# Minibinder design against a bacterial ester cyclase

The target was a bacterial ester cyclase, or possibly one domain of it. Its binding site was a surface patch made largely of loops and strands.

Target sequence: MTGTEVSGHDEAEALKSVVRRNTEQVQGQGDFALFEELFADDFVDHTPQPGTTPDKAGVLVLYKRLRGAFPDFRPEIHWQTVDAGIVTTFKTYHGTHLGEFLGIAATGRVIQFETVDAMRVRDGRITDHWGVANLYSVLQQLGQLPNP

Starting design, a helical minibinder of 93 residues: GDEDDEDESDEDRARRLRRRRRGLVRILRRLAADADDPELKRRLRRLARKAHRNPDASQEDLNGYIAEIAQLLQGDPELRRVFIELMKDAGFQ

Predicted structure:
């Protein structure tokens, strides 16, 4: 082994890869053994969804809710950026509403909505999450909002 | 899904995917039988054959089939309700 240090580009790509693997393999494929590997035990969710705890267990609840409500759940990453160990990911979630979501019984509608999250990665593990999702659009697509 | 969300081995995952593919084929055939529109019936049958001919369907393949069913049914509220019930009964929630 040469002892060559990893370039800044290679380190940025490694950080993005951790978050991409979570998005595509854990969320998209249901690989919860990988979830246990990728999330730090002291992980903190700074923007927890209502009804979840701001920790690793809370993320697991959210991921199971998404996959249960949308059995064909598919995340589509559009781009990622990295700054100071924080990976920001812009993506679209796709799914068919076939289970309860946001208190709304299955409608059979095909929906999609945007999310942006930021995840801090240290030592190959996700330690922090901040995120927003276009839930207003979901409610509109599910017929839960009056026409403007 | 609940069982695919916890400590699932690769072989258990493959078995689950094959079971789900078989379930979707049955759902498609049931929907096709119930469809009144001949074009919708034909498209549902075609999709059933596509899924049947893909015994090692990946999760992505299954996701695609579910989405295609939903798109085909968007103009048929009654059949859409049947689809929701069939998916629930087959354990897709």
């Amino acid at each position: 082994m040469t002892g060559t240090e990893v370039s800044g580009h290679d380190e940025a790509e490694a950080l993005k890869s951790v978050v991409r693997r979570n998005t595509e393999q854990v969320q998209g494929q249901g690989d919860f053994a990988l979830f246990e590997e990728l999330f730090a035990d002291d992980f903190v969710d700074h923007t927890p969804q209502p009804g979840t705890t701001p920790d690793k267990a809370g993320v697991l609840v959210l991921y199971k809710r998404l996959r249960g409500a949308f059995p064909d759940f598919r995340p589509e990453i559009h781009w990622q950026t990295v700054d100071a160990g924080i990976v920001t990911t812009f993506k679209t979630y796709h799914g068919t509403h076939l289970g309860e979501f946001l208190g709304i019984a299955a409608t059979g509608r095909v929906i999609q909505f945007e999310t942006v999250d930021a995840m801090r990665v240290r030592d190959g593990r996700i330690t922090d999450h901040w995120g927003v999702a276009n839930l207003y659009s979901v409610l509109q697509q599910l017929g839960q909002l009056p026409n403007p | 899904g609940d069982e695919d969300d916890e400590d699932e081995s690769d072989e258990d995952r493959a078995r689950r995917l094959r079971r789900r593919r078989r379930g979707l084929v049955r759902i498609l055939r049931r929907l096709a039988a119930d469809a009144d529109d001949p074009e919708l019936k034909r498209r549902l049958r075609r999709l059933a054959r596509k899924a049947h001919r893909n015994p090692d369907a990946s999760q992505e393949d299954l996701n695609g089939y579910i989405a295609e069913i939903a798109q085909l049914l968007q103009g048929d509220p009654e059949l859409r309700r049947v689809f929701i019930e069939l998916m629930k009964d087959a354990g897709f929630q």

The site took in target loop residues P71, D72, F73, L98, G99, A106 and T107, strand residues T96, G108, R109 and V110, and helix residues F32, A33 and G68. All structures were computed, and every binding outcome was inferred from them rather than measured.

Step 1. Predicted affinity following S9G, P55E, N63E and G91I turned out far lower, so the starting design stayed. Only binder N63, on helix 4, had held a steady contact, against target D72. A glutamate there may have been repelled by that aspartate, but the variant could not be placed reliably on the target, and no single mutation could be blamed.

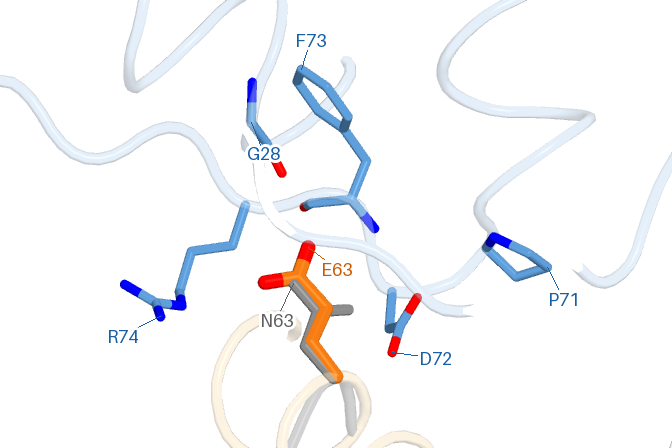
N63E near target P71, D72 and F73, overlaid on the earlier pose, with the old side chain gray, the new one orange and target residues blue. Each close-up shows one of several predicted models, with close polar atoms joined by dashes; the description keeps to bonds found in a majority of the models.

Step 2. The variant with I66R, A67N, F83W and Q93S, modelled with the target, was seemingly a far weaker binder and was discarded. Binder I66 had rested against target P71 and D72, with A67 at the fringe. Binder F83 had met target L98, while Q93 had hydrogen-bonded to that leucine's backbone and touched target G99. No dependable pose emerged. Added charge or bulk in the packed region and loss of the hydrogen bond were all possible causes.

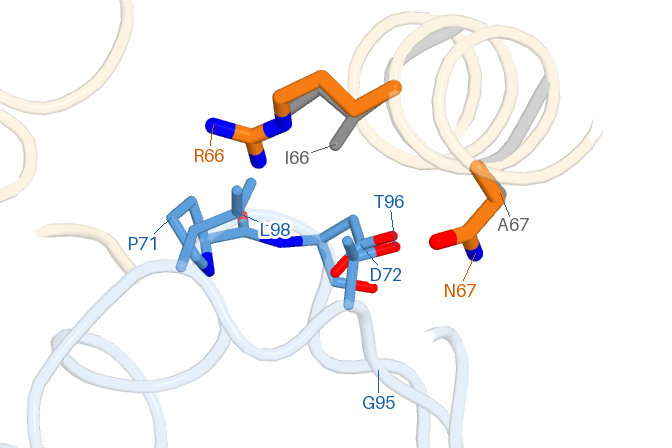
I66R and A67N, overlaid on the earlier pose, with target P71, D72, T96 and L98.

Step 3. F92A probably left the binder holding the target far less tightly, according to the prediction, and was rejected. Binder F92, in the C-terminal loop, had lain against target P71, and with alanine no convincing complex formed. Aromatic rings pair well with proline, so the ring may have anchored the tail, though it could also have supported the binder's own fold.

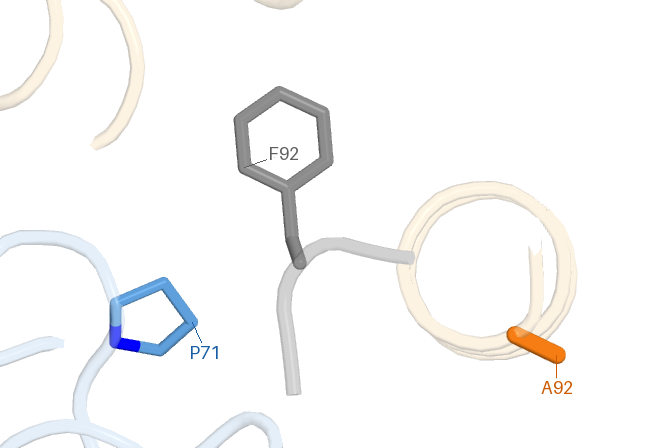
F92A beside target P71, overlaid on the earlier pose.

Step 4. For the I84V variant, the interface was predicted to bind better, making it the best design so far. On binder helix 5, isoleucine had touched target A106, T107 and G108, while valine kept A106 and T107. Binder R80 gained contact with target R109, and binder Q93 lost target G99. Valine is branched and nonpolar like isoleucine but a carbon smaller, which may have let the helix settle more comfortably against this stretch.

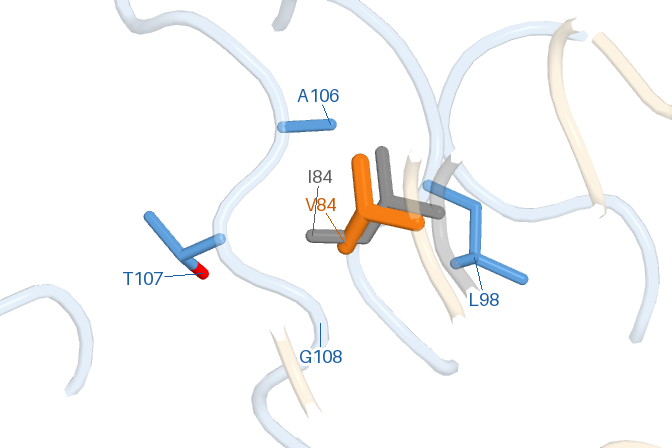
I84V with target L98, A106, T107 and G108.

Step 5. The Q93V variant was a keeper, predicted to bind better than the best design so far. The binder's terminal glutamine had by then only grazed target G68 and L98, whereas valine nestled against target P71 and L98. Both are nonpolar, so a compact hydrophobic side chain plausibly suited them better than a flexible amide. The gain came even though binder Q71 loosened from target V110.

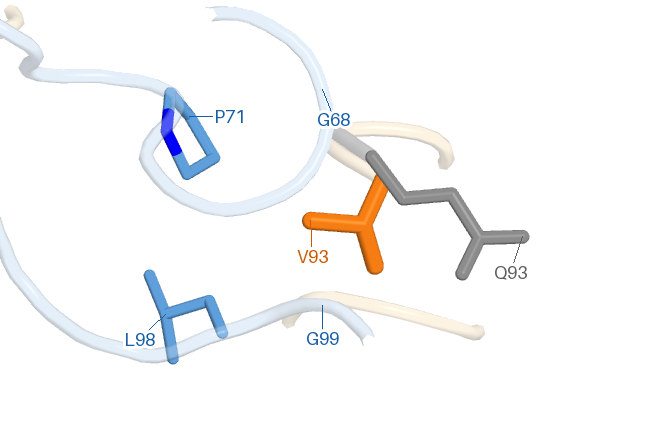
Q93V with target G68, P71, L98 and G99.

Step 6. Computed affinity following Q71R turned out lower, and the mutation was not kept. Glutamine and arginine at this helix 4 position both merely brushed target V110, and binder V93 gained contact with target G99. These contacts did not explain the decline.

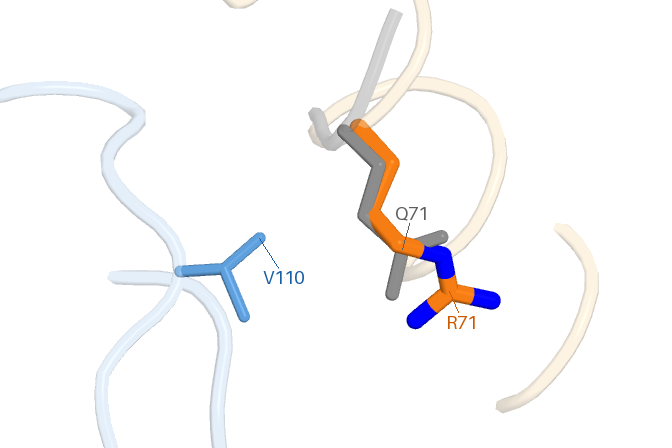
Q71R beside target V110.

Step 7. The E60N variant, modelled in complex, seemed no different as a binder and was set aside. Binder E60 had hydrogen-bonded to target Q29 in the starting design but had no steady partner in the best design so far. Asparagine only just reached Q29, suggesting that little depended on the charge here.

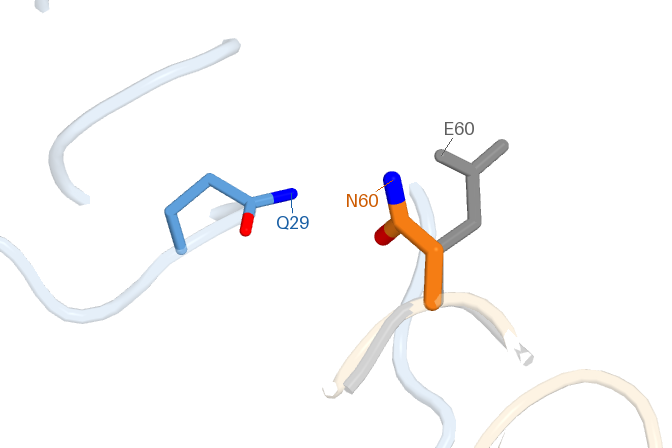
E60N beside target Q29.

Step 8. N63G left the binder holding the target about as tightly in the prediction, and N63 stayed. The binder's asparagine had leaned on target D72, which glycine hardly reached, while binder Q71 regained its contact with target V110. Either the asparagine contributed little or the recovered contact made up for it.

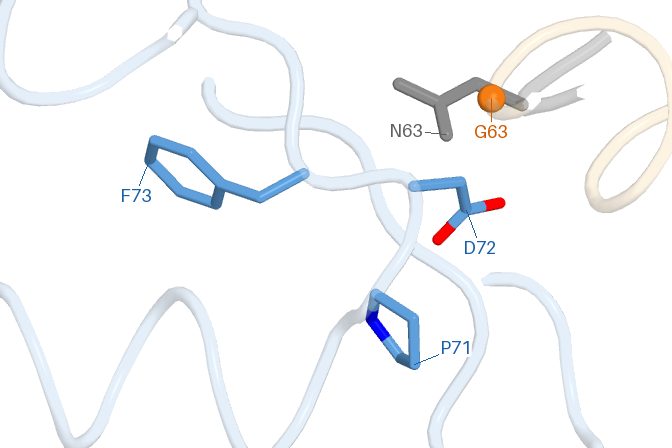
N63G with target P71, D72 and F73.

Step 9. For the D5N variant, the modelled interface bound no differently, so it was not adopted. Neither side chain at this helix 1 position held the target steadily. Nearby, binder E3 and D4 formed salt bridges with target R67, and D4 also met target F32. Exposed charge pairs compete with water, which may be why they brought no net benefit.

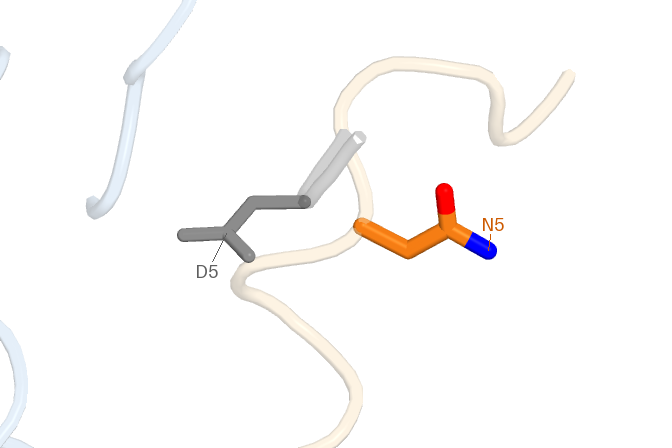
D5N, with the old binder overlaid on the new pose and no target residue close enough to draw.

Step 10. The variant with G1A, I66V, M87L and V93A was one to drop, predicted to bind far worse. Binder G1 had been free of the target, but I66 had met target D72, M87 target L98, and V93 target P71 and L98. All three replacements stayed nonpolar but had less reach, and the complex could no longer be modelled with confidence. Shortening them together may have hollowed out the interface, though their separate effects were unknown.

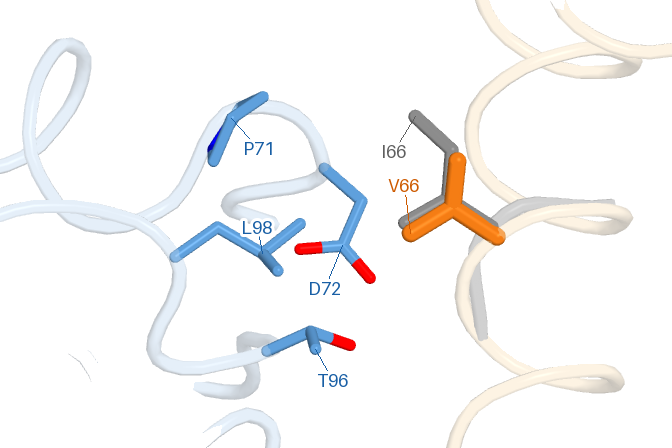
I66V, overlaid on the earlier pose, with target P71, D72, T96 and L98.

Step 11. Predicted affinity following D5E, Q71M, F83Y and F92Y turned out essentially unchanged, and the set was left behind. Binder E5 newly touched target F32 and K64 and formed a salt bridge with target R67. Binder M71 still only skimmed target V110, Y83 kept target L98, and Y92 sat against target P71, which F92 by then scarcely touched. Binder R80 and V93 also picked up target T107 and G99, respectively. Both aromatic positions appeared to tolerate a hydroxyl, although opposing effects could have cancelled.

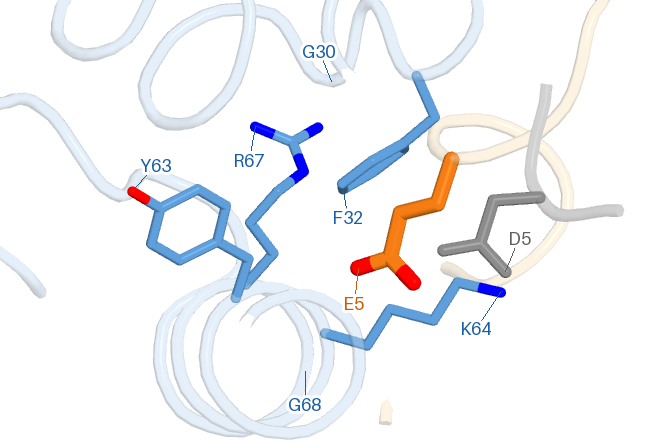
D5E with target F32, K64 and R67, the old binder overlaid on the new pose.

Step 12. The variant with D5N, A67D, A70L and V84D was seemingly a far weaker binder when modelled, and was discarded. Binder A67 had lain at the edge of target D72, T96 and V110, A70 against target T96, and V84 against target A106. No reliable pose was found. D5N had been harmless alone, so suspicion fell on the others: an acid near target D72, a bulky leucine where alanine had fitted, and a charge in a nonpolar contact.

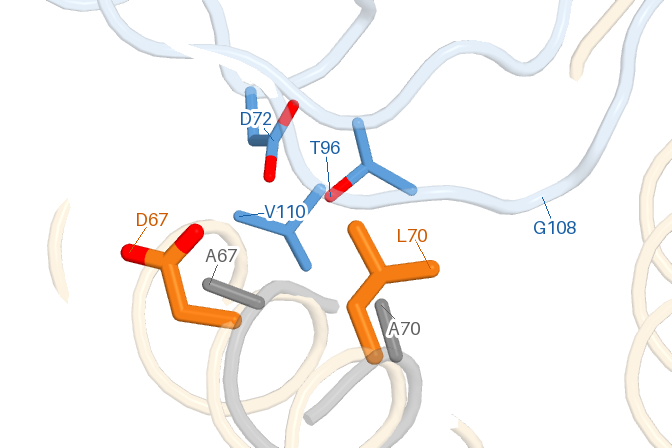
A70L and A67D, overlaid on the earlier pose, with target D72, T96, G108 and V110.

Step 13. Together, D4A, D12E, Q71R and F83Y were predicted to leave the binder holding the target more tightly, and all four were carried forward. Binder positions 4 and 12 had no steady contact before or after, R71 only brushed target V110, and Y83 lay against target L98 as phenylalanine had. The contacts did not account for the gain, and no mutation could take the credit. Q71R had been unfavorable alone, and F83Y had belonged to a neutral set.

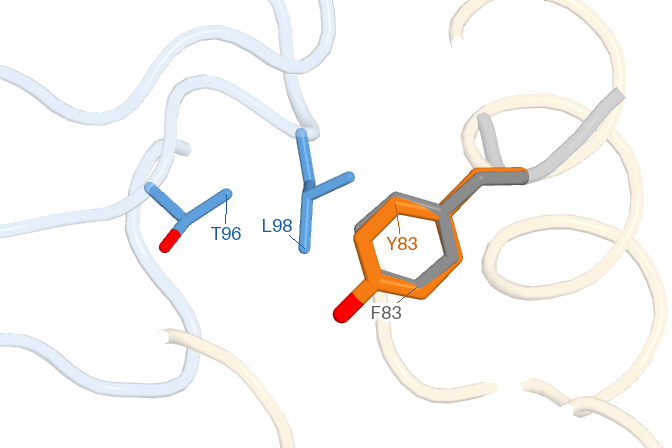
F83Y with target T96 and L98.

Step 14. For the E6H variant, the computed interface bound no differently from the best design so far, and E6 stayed. The binder's glutamate had grazed target F32 and A33, while histidine made no lasting contact. Binder R80 gained packing against target T107. Helix 1 again appeared to matter little at the interface.

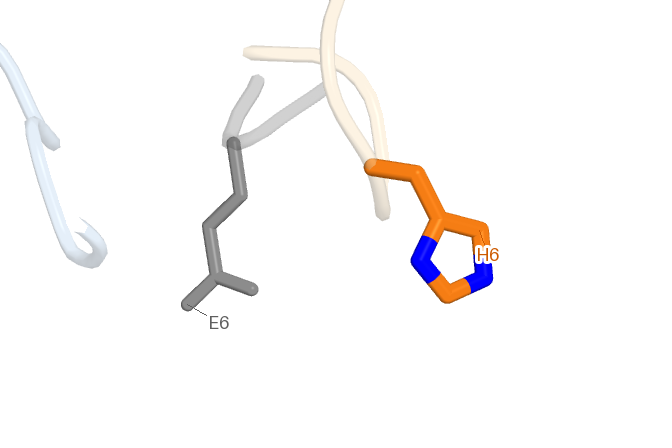
E6H, with the old binder overlaid on the new pose and no target residue near enough to show.

Step 15. The P55E variant brought no predicted gain or loss and was not kept. This binder loop position made no steady target contact with either residue. That made P55E a less likely cause of the decline in step 1, although the surrounding design had since changed.

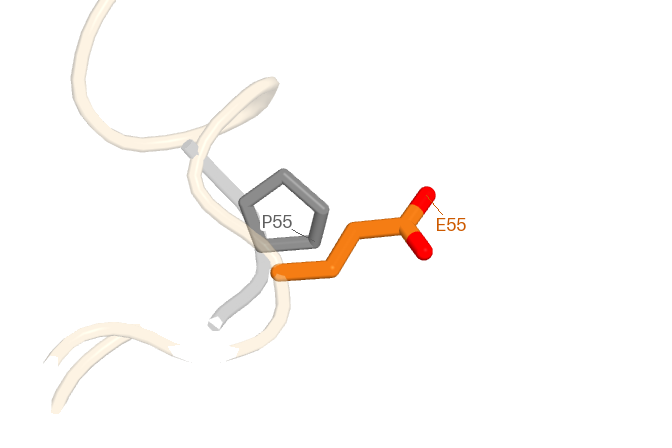
P55E, with no target residue within drawing range.

Step 16. Expected affinity following R80Y, V84I, M87R and F92M turned out far lower, and the variant was rejected. Binder R80 had hydrogen-bonded to the backbone of target T107 and lain along G108 and R109, despite the like charge of R109. Binder V84 had met target A106, M87 target L98, and F92, faintly, target P71. The variant had no trustworthy pose. It reversed step 4, put a charge beside a leucine, and removed both the arginine at 80 and the ring at 92, any of which could have contributed.

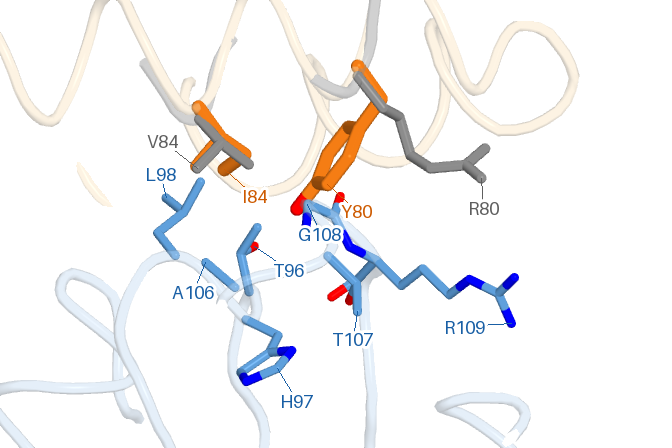
R80Y and V84I, overlaid on the earlier pose, with target L98, A106, T107, G108 and R109.

Step 17. The V82A variant, modelled with the target, seemed no different as a binder and was not adopted. Although it sat on binder helix 5 among interface residues, neither valine nor alanine engaged the target, so the side chain probably pointed away from it.

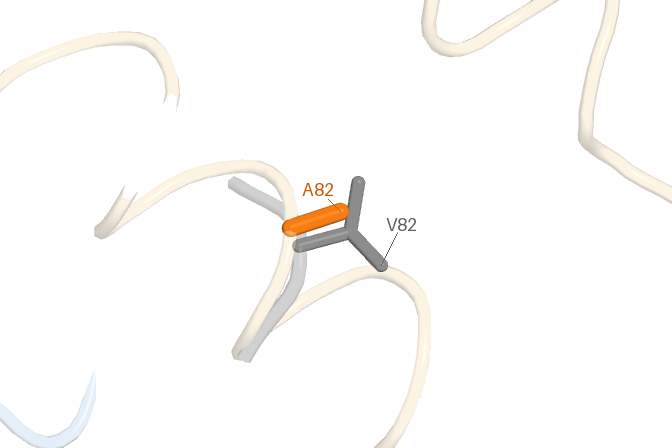
V82A, with no target residue close enough to draw.

The best design overall came from step 13 and carried D4A, D12E, Q71R, F83Y, I84V and Q93V. It was predicted to bind far better than the starting design, with a confidently modelled interface.

Final sequence: GDEADEDESDEERARRLRRRRRGLVRILRRLAADADDPELKRRLRRLARKAHRNPDASQEDLNGYIAEIARLLQGDPELRRVYVELMKDAGFV

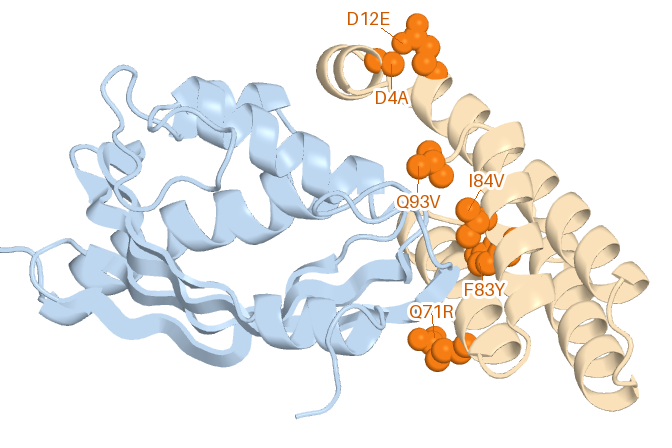
The final complex, with the target pale blue, the binder pale orange and side chains that differ from the start as orange spheres.

The predictions favored a mostly nonpolar surface around target L98 and P71, supplied by an aromatic residue at binder position 83, methionine at 87 and valine at 93. Against target A106, they preferred valine to isoleucine at binder position 84. They also favored keeping a ring at binder position 92, where alanine was very costly in the starting design. Binder R80 along target T107 to R109, I66 against target D72 and a small A70 against target T96 carried the rest of the interface, though these were only ever mutated in groups. Binder N63 also touched target D72 but appeared dispensable.

The predictions disfavored sets of mutations that put new charges at packed binder positions 63, 66, 84 or 87, or that shortened several hydrophobic contacts at once. Extra salt bridges from binder helix 1 to target R67 offered no predicted advantage.